Q: The target is PTS family cellobiose porter component IIA, from the Terrabacteria group.

Target sequence: MEGIESVAFQIIASVGSARSYYIEAIQAAKQGQIKRAKEMVAEGEKEFIQGHHAHAGLIQKEAANESVHLNLILMHAEDQLMSAEGFKIVAEEFIDAYERFEKLESRLS

Starting nanobody: DVQLVESGGGLVQPGGSLRLSCAASGFTFSDYIMSWFRQAPGKEREFIGAISVSGDPTYYAVSEKGRFTISRDNSKNTLYLQMNSLRPEDTAVYYCAAAQSLIFGTRPSGFDYWGQGTLVTVSS

Predicted complex (target, then binder):
Amino acid sequence: MEGIESVAFQIIASVGSARSYYIEAIQAAKQGQIKRAKEMVAEGEKEFIQGHHAHAGLIQKEAANESVHLNLILMHAEDQLMSAEGFKIVAEEFIDAYERFEKLESRLS
Amino acid sequence: DVQLVESGGGLVQPGGSLRLSCAASGFTFSDYIMSWFRQAPGKEREFIGAISVSGDPTYYAVSEKGRFTISRDNSKNTLYLQMNSLRPEDTAVYYCAAAQSLIFGTRPSGFDYWGQGTLVTVSS
């Protein structure tokens, strides 16, 4: 039922949400809210899975030798999916770093 | 001067239906993705769904699948929310919001313009 434009819209919305959660998680960790930051990464992953699921349908069509028409909005959706994957890794590393900083700062009292 | 004005809120019994409207002015409505959010007392603003500039496609929060329908009329600069099978848990202030894209997703921080909200109370 859903066309390529609808699938692209779903991908952009879901992975955009995931990326925003990851960015917000970094800010929470920066403010010392490590538990909240980890929770936000988990929420972002839930949103990412929705976008990845929408994208999987297009991959299955291509694997079955069905033609998939490429257009600018679909290319944009692919860019946003890759960006969100990258921001998860960055967020997890920053959370770890800020957590270590807090432990060090508490020992310097 | 950008304005988003929600209307249609009120008291409704559980199981009932309600249609909200959001009148927009001061910007090119047809260039904006429109969205509905809600905020229950003591809770964070929660995404309900979004609709593309053309009115199709739409995207809904998983929790609201099947009960709520978003539509728009670009000739009237108006966004709509049809709510069916209402529950007490749907009691909240409902907001419309506008964004030029969803690259910041469905988080409130990703939206440029907001209405002041309309109260929906679902109670016996």

A: Every structure and binding outcome here is predicted, not measured.

Q: The first trial is T106D, numbering the binder sequentially. T106, in CDR3, hydrogen-bonds to target S17 through both backbone and side chain. Does the variant hold on to the target more tightly?

A: Seemingly not; its predicted grip loosens. No reliable bound arrangement emerges, so the starting design remains the incumbent. A charged aspartate may be costly to shield from water against this part of the helix.

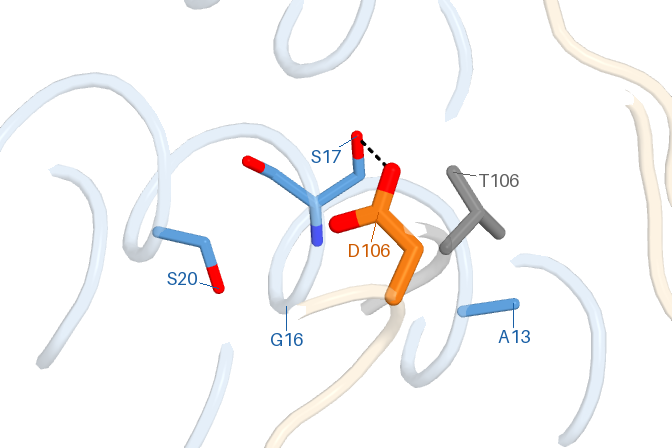
T106D near target A13, G16, S17 and S20, with the old side chain gray, the new one orange and target residues blue. Throughout, dashed lines are the polar contacts of just the one model drawn; some don't hold up in repeat predictions, and the text doesn't count them.

Q: Binder S52, in CDR2, rests against target F9. Up, down, or flat: how does S52R affect binding?

A: Flat, by prediction. Arginine still meets F9, and binder K65 gains a salt bridge to target E2, but that brings no evident advantage. The incumbent stays.

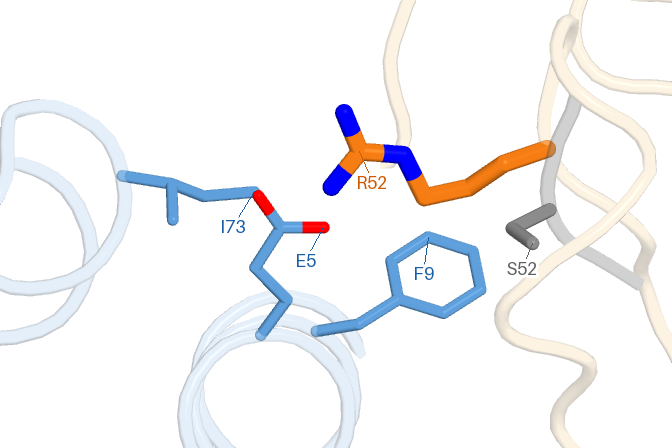
S52R with target E5, F9 and I73.

Q: Binder R107, in CDR3, lies against target Y21, hydrogen-bonds to it and forms a salt bridge with target E24. Predict the outcome of R107M on complex formation.

A: It is predicted to leave complex formation about the same, so arginine stays. Methionine gives up the polar bonds but lies along target S20 and Y21, suggesting that contact from a long, flexible chain can compensate.

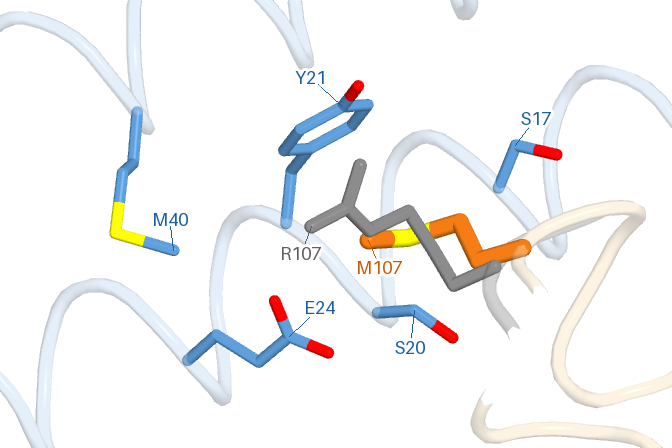
R107M with target S17, S20, Y21 and E24.

Q: Binder P57, in CDR2, touches target E5, S6 and F9. Does P57Y bind more tightly or more loosely than the incumbent?

A: Neither; it is expected to bind about as well and is set aside. Tyrosine reaches the same residues, so its larger ring apparently finds nothing more to use.

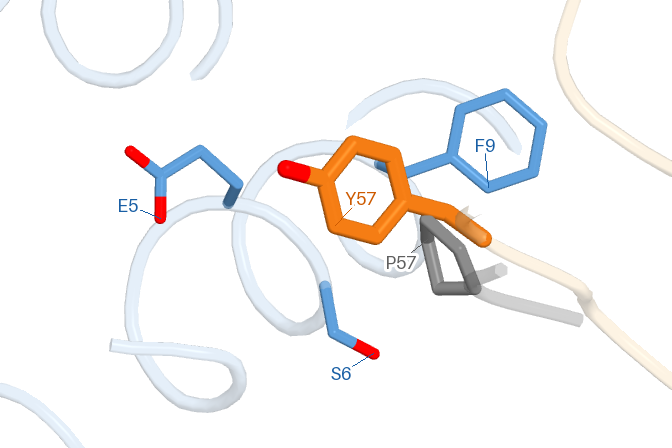
P57Y beside target E5, S6 and F9.

Q: Binder G105, in CDR3, only grazes target A13, G16, S17 and S20. Relative to the incumbent, would G105D be expected to raise or lower binding?

A: Neither; predicted binding is about level, and glycine stays. Aspartate forms a salt bridge with target R19, and the binder shifts. Binder A50, P57 and Y59 gain contact with target F9, Q10 and S14, respectively, while Y59 leaves target Q10 and Q50 and binder L102 leaves F9. The gains and losses may cancel.

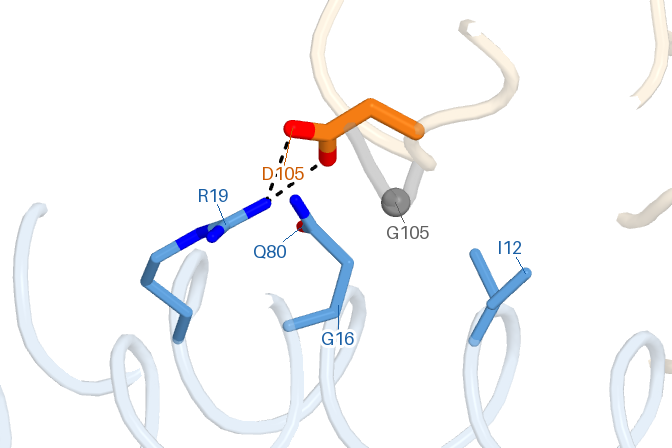
G105D with target I12, G16, R19 and Q80, the old binder laid onto the new pose.

Q: Next to that glycine, the backbone of binder F104 hydrogen-bonds to target S20. Which direction does binding move with F104W+G105P?

A: Downward, in the prediction, and the pair is dropped. The binder finds no convincing placement. Tryptophan adds bulk and proline restricts the backbone, so either could disturb the fit of CDR3.

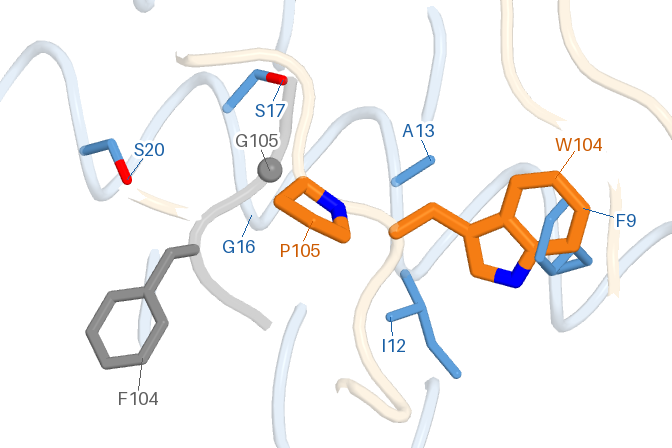
F104W+G105P laid onto the earlier design's pose, near target A13, G16, S17 and S20.

Q: S52I+F104M alters the binder's serine at target F9 and its phenylalanine at target S20. Does this variant hold on more tightly?

A: Seemingly not; its modelled grip weakens, and the incumbent stands. There is no dependable complex to inspect. Branching at 52 or loss of the ring at 104 might be responsible, but the trial cannot separate them.

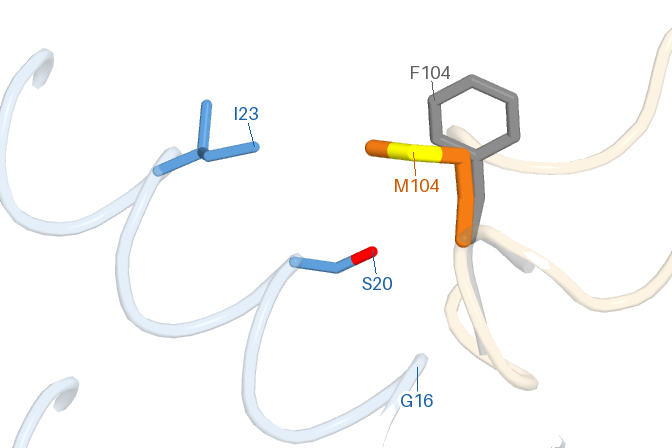
F104M with target G16, S20 and I23.

Q: S52F+T106H replaces that same serine and the binder threonine bonded to target S17. Is binding up, down, or flat?

A: Down, as computed, so neither change is kept. The bound position becomes uncertain. Both changes put rings where small side chains sit, which could crowd the interface at either site.

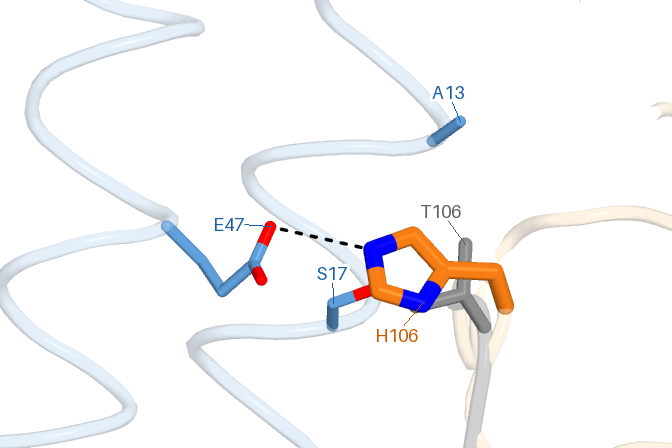
T106H with target A13, S17 and E47.

Q: R107K replaces the binder arginine that engages target Y21 and E24. What is the predicted outcome for complex formation?

A: It is predicted to be essentially unaffected, and the incumbent remains. Lysine keeps the contact with Y21 and the salt bridge with E24 but lacks the hydrogen bond to Y21. As with methionine, that bond looks dispensable.

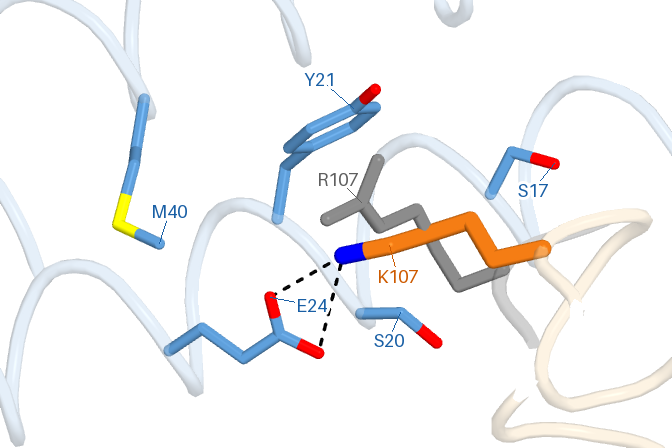
R107K with target S17, S20, Y21 and E24.

Q: Binder Y59, in CDR2, covers target F9, Q10 and A13 and hydrogen-bonds to target Q50. Does Y59T bind more tightly or more loosely?

A: Neither; it is modelled to bind about as well, and is not adopted. Threonine retains only the F9 contact, so the tyrosine's longer reach may contribute less than its contacts suggest.

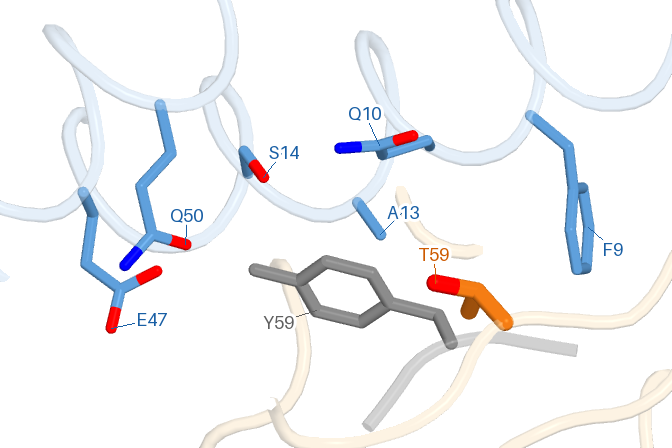
Y59T with target F9, Q10, A13 and Q50.

Q: Binder I103, in CDR3, touches target Q80 while its backbone hydrogen-bonds to target R19. Would I103K be expected to raise or lower binding?

A: Neither; the prediction is about unchanged, so isoleucine stays. The Q80 contact goes, as does the bond from binder Y59 to target Q50. The backbone bond to R19 survives, which may explain why such a different side chain is tolerated.

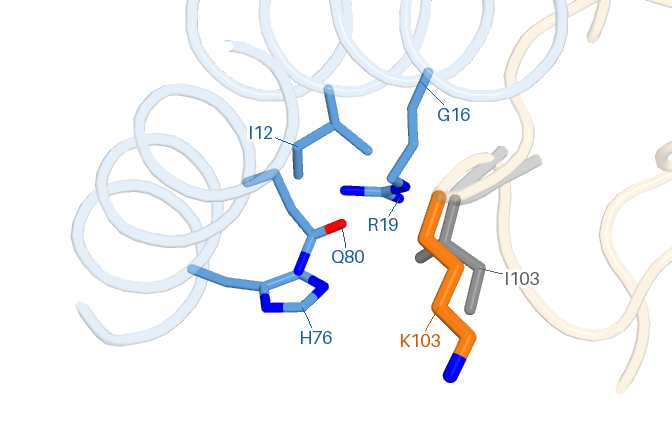
I103K with target I12, R19, H76 and Q80.

Q: P57I+T106P changes the binder's contact with target E5, S6 and F9, along with its link to target S17. Which direction does binding move?

A: Downward, by prediction, and both changes are discarded. No trustworthy pose results. Proline lacks a backbone NH and could disrupt the bonding to S17, though a cost from isoleucine at 57 cannot be excluded.

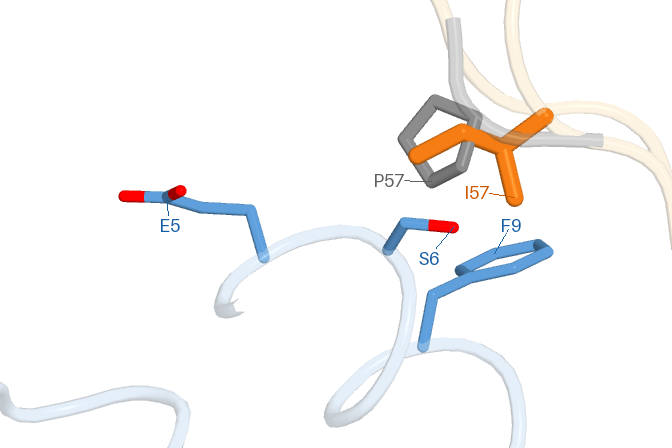
P57I beside target E5, S6 and F9.

Q: F104Y+T106V alters the two binder residues whose backbones bond to target S20 and S17, respectively. Does this variant hold on more tightly?

A: Seemingly yes; predicted binding improves, and it becomes the incumbent. Both backbone bonds persist, while the side-chain bond to S17 disappears. Valine resembles threonine in shape, so compactness may matter more than a hydroxyl at 106, and tyrosine preserves the ring at 104. The contacts do not explain the gain, and neither change can be credited alone.

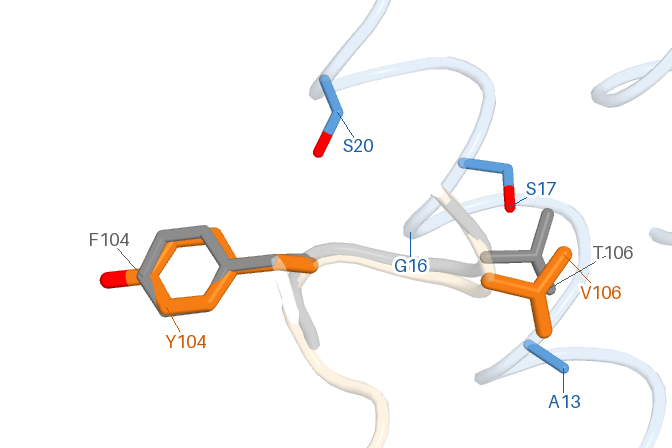
F104Y+T106V with target A13, G16, S17 and S20.

Q: In this incumbent, binder P57 touches target S6 and F9. Up, down, or flat: how does P57L affect binding?

A: Up, as modelled, and P57L is carried forward. Leucine reaches target E5 as well as S6 and F9, although binder I33 loses touch with F9. A flexible aliphatic chain may fit this helix surface better than a ring. Tyrosine reaches the same residues without benefit in the starting design, so reach alone is unlikely to explain it.

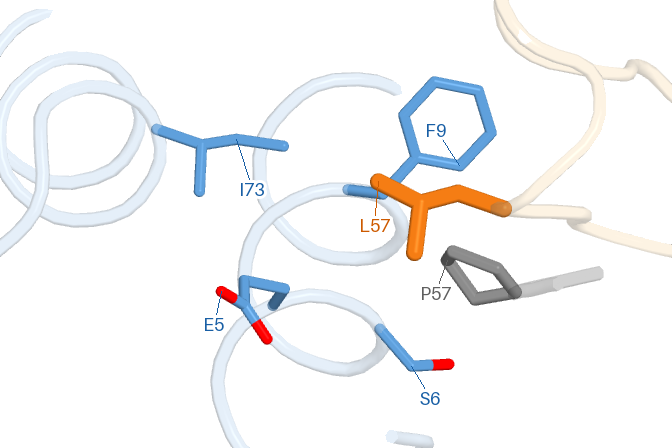
P57L with target E5, S6, F9 and I73.

Q: Binder I51, in CDR2, just brushes target F9, while binder L102, in CDR3, sits against target F9 and A13. Predict the outcome of I51R+L102M on complex formation.

A: Complex formation is predicted to be disfavoured, so the pair is dropped. Methionine keeps the leucine's partners, and arginine makes no consistent target contact. Farther away, binder R107 loses contact with target S17, and binder S109 loses a hydrogen bond to target E24. Either change might subtly reposition the loops.

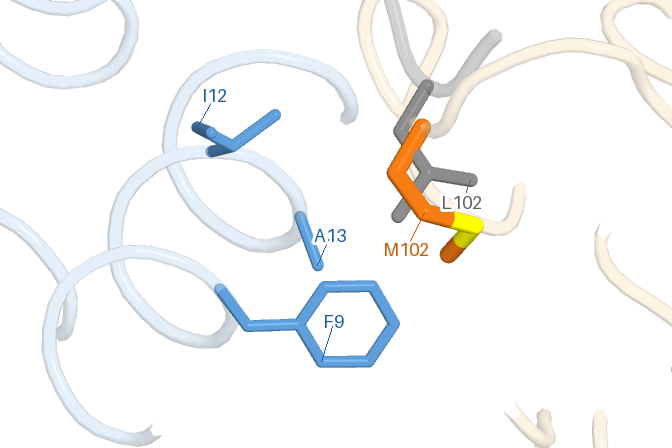
L102M with target F9, I12 and A13.

Q: Binder T58, in CDR2, skims target F9 and Q10, and the backbone of binder Y104 bonds to target S20. Does T58G+Y104Q bind more tightly or more loosely than the incumbent?

A: More loosely, the prediction says, and it is not kept. Glycine still skims F9 and glutamine retains the backbone bond, so the contacts reveal little. A floppier CDR2 or the missing aromatic ring could account for the loss.

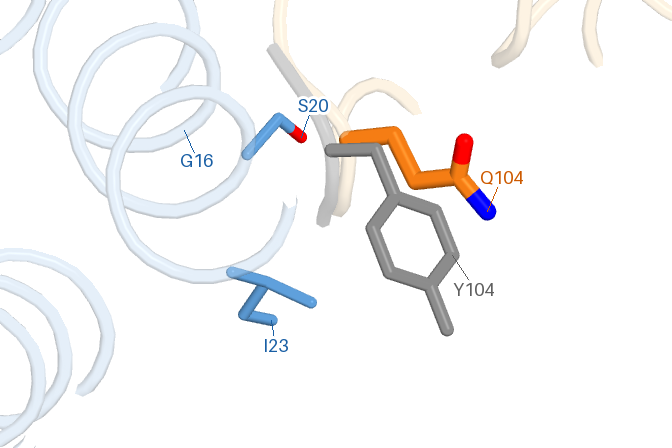
Y104Q with target G16, S20 and I23.

Q: Binder R107 now lies along target S17, S20 and Y21, with its hydrogen bond to Y21 and salt bridge to target E24. Would R107F be expected to raise or lower binding?

A: Lower it, by a large predicted margin, so arginine stays. No credible complex emerges. Since methionine is tolerated in the starting design, lost charge is probably not the whole cause; a rigid, broad ring may not fit where a flexible chain can.

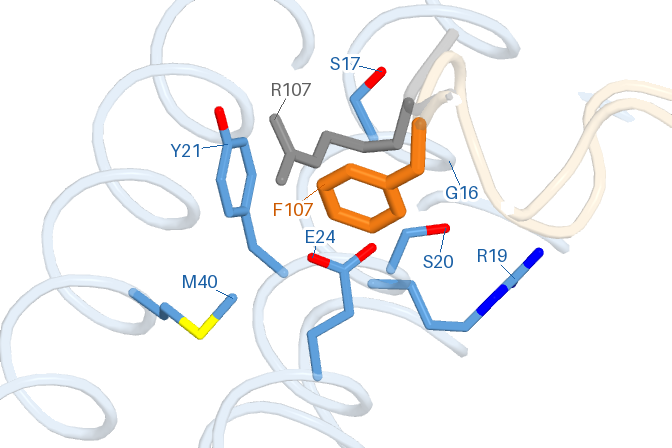
R107F laid onto the earlier design's pose, near target S17, S20, Y21 and E24.

Q: I51L changes the binder isoleucine that lightly touches target F9. Which direction does binding move?

A: Nowhere; it stays about flat in the prediction, and the incumbent is retained. Leucine also just brushes F9, as might be expected of a conservative swap at the margin of the interface.

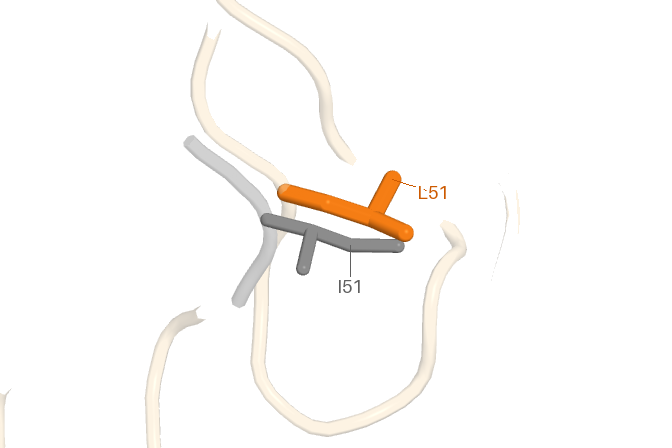
I51L, with no target residue close enough to be drawn.

Q: Binder I103 now engages the target through its backbone bond to R19. Does the I103F variant hold on more tightly?

A: Seemingly yes, and the predicted gain is large, making it the incumbent. Phenylalanine keeps that bond and settles against target R19 and F87. Binder L102 gains contact with target I12, and binder G105 forms a backbone-to-backbone hydrogen bond with target G16. Binder Y104 trades its bond to target S20 for close contact, and binder R107 loses its hydrogen bond to target Y21. An aromatic ring suits both an arginine and another phenylalanine as neighbours, so it probably fills space that isoleucine and lysine leave unused, seating CDR3 more snugly.

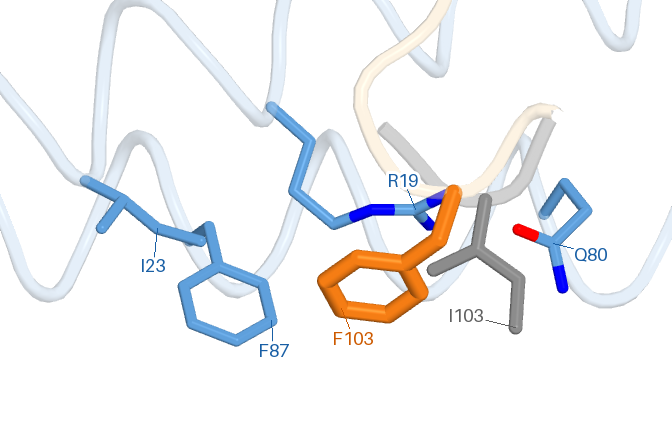
I103F with target R19, I23, Q80 and F87.

Q: Which design is best overall?

A: It carries P57L+I103F+F104Y+T106V: DVQLVESGGGLVQPGGSLRLSCAASGFTFSDYIMSWFRQAPGKEREFIGAISVSGDLTYYAVSEKGRFTISRDNSKNTLYLQMNSLRPEDTAVYYCAAAQSLFYGVRPSGFDYWGQGTLVTVSS

It is predicted to bind far better than the starting design, with moderate confidence in the modelled interface.

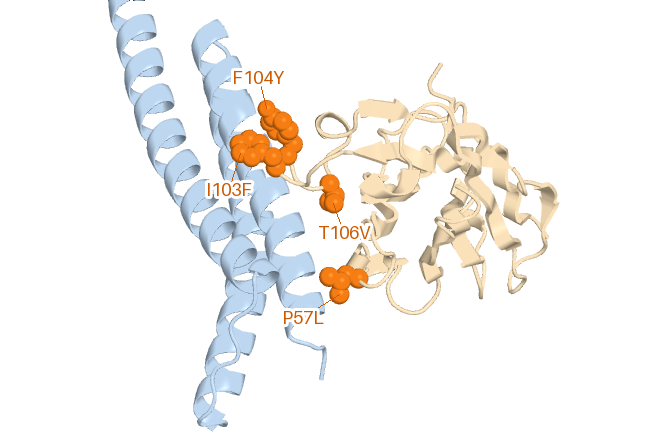
The final complex, with the target pale blue, the binder pale orange and the side chains that differ from the start as orange spheres.

Q: What does this target want from a binder?

A: The predictions favour hydrophobic cover for the helical patch around target F9, I12 and A13, supplied by binder L57, Y59 and L102, with S52 alongside. Leucine is the preferred residue tried at 57, while 59 tolerates threonine. They strongly favour phenylalanine at binder 103, against target R19 and F87.

The CDR3 backbone bonds to target G16, S17 and R19, and the favoured loop has tyrosine at 104, glycine at 105 and a compact, uncharged valine at 106, though the tyrosine and valine are supported only as a pair. Binder 107 suits a long, flexible chain beside target Y21, with arginine joining binder S109 in engaging target E24.

The predictions argue against aspartate at 106 and especially phenylalanine at 107. Less certainly, because the changes come in pairs, they discourage proline at 105 or 106, histidine at 106, tryptophan or nonaromatic residues at 104, and bulky hydrophobic residues at 52. Added salt bridges bring no predicted gain here, so close fit appears to be the better guide.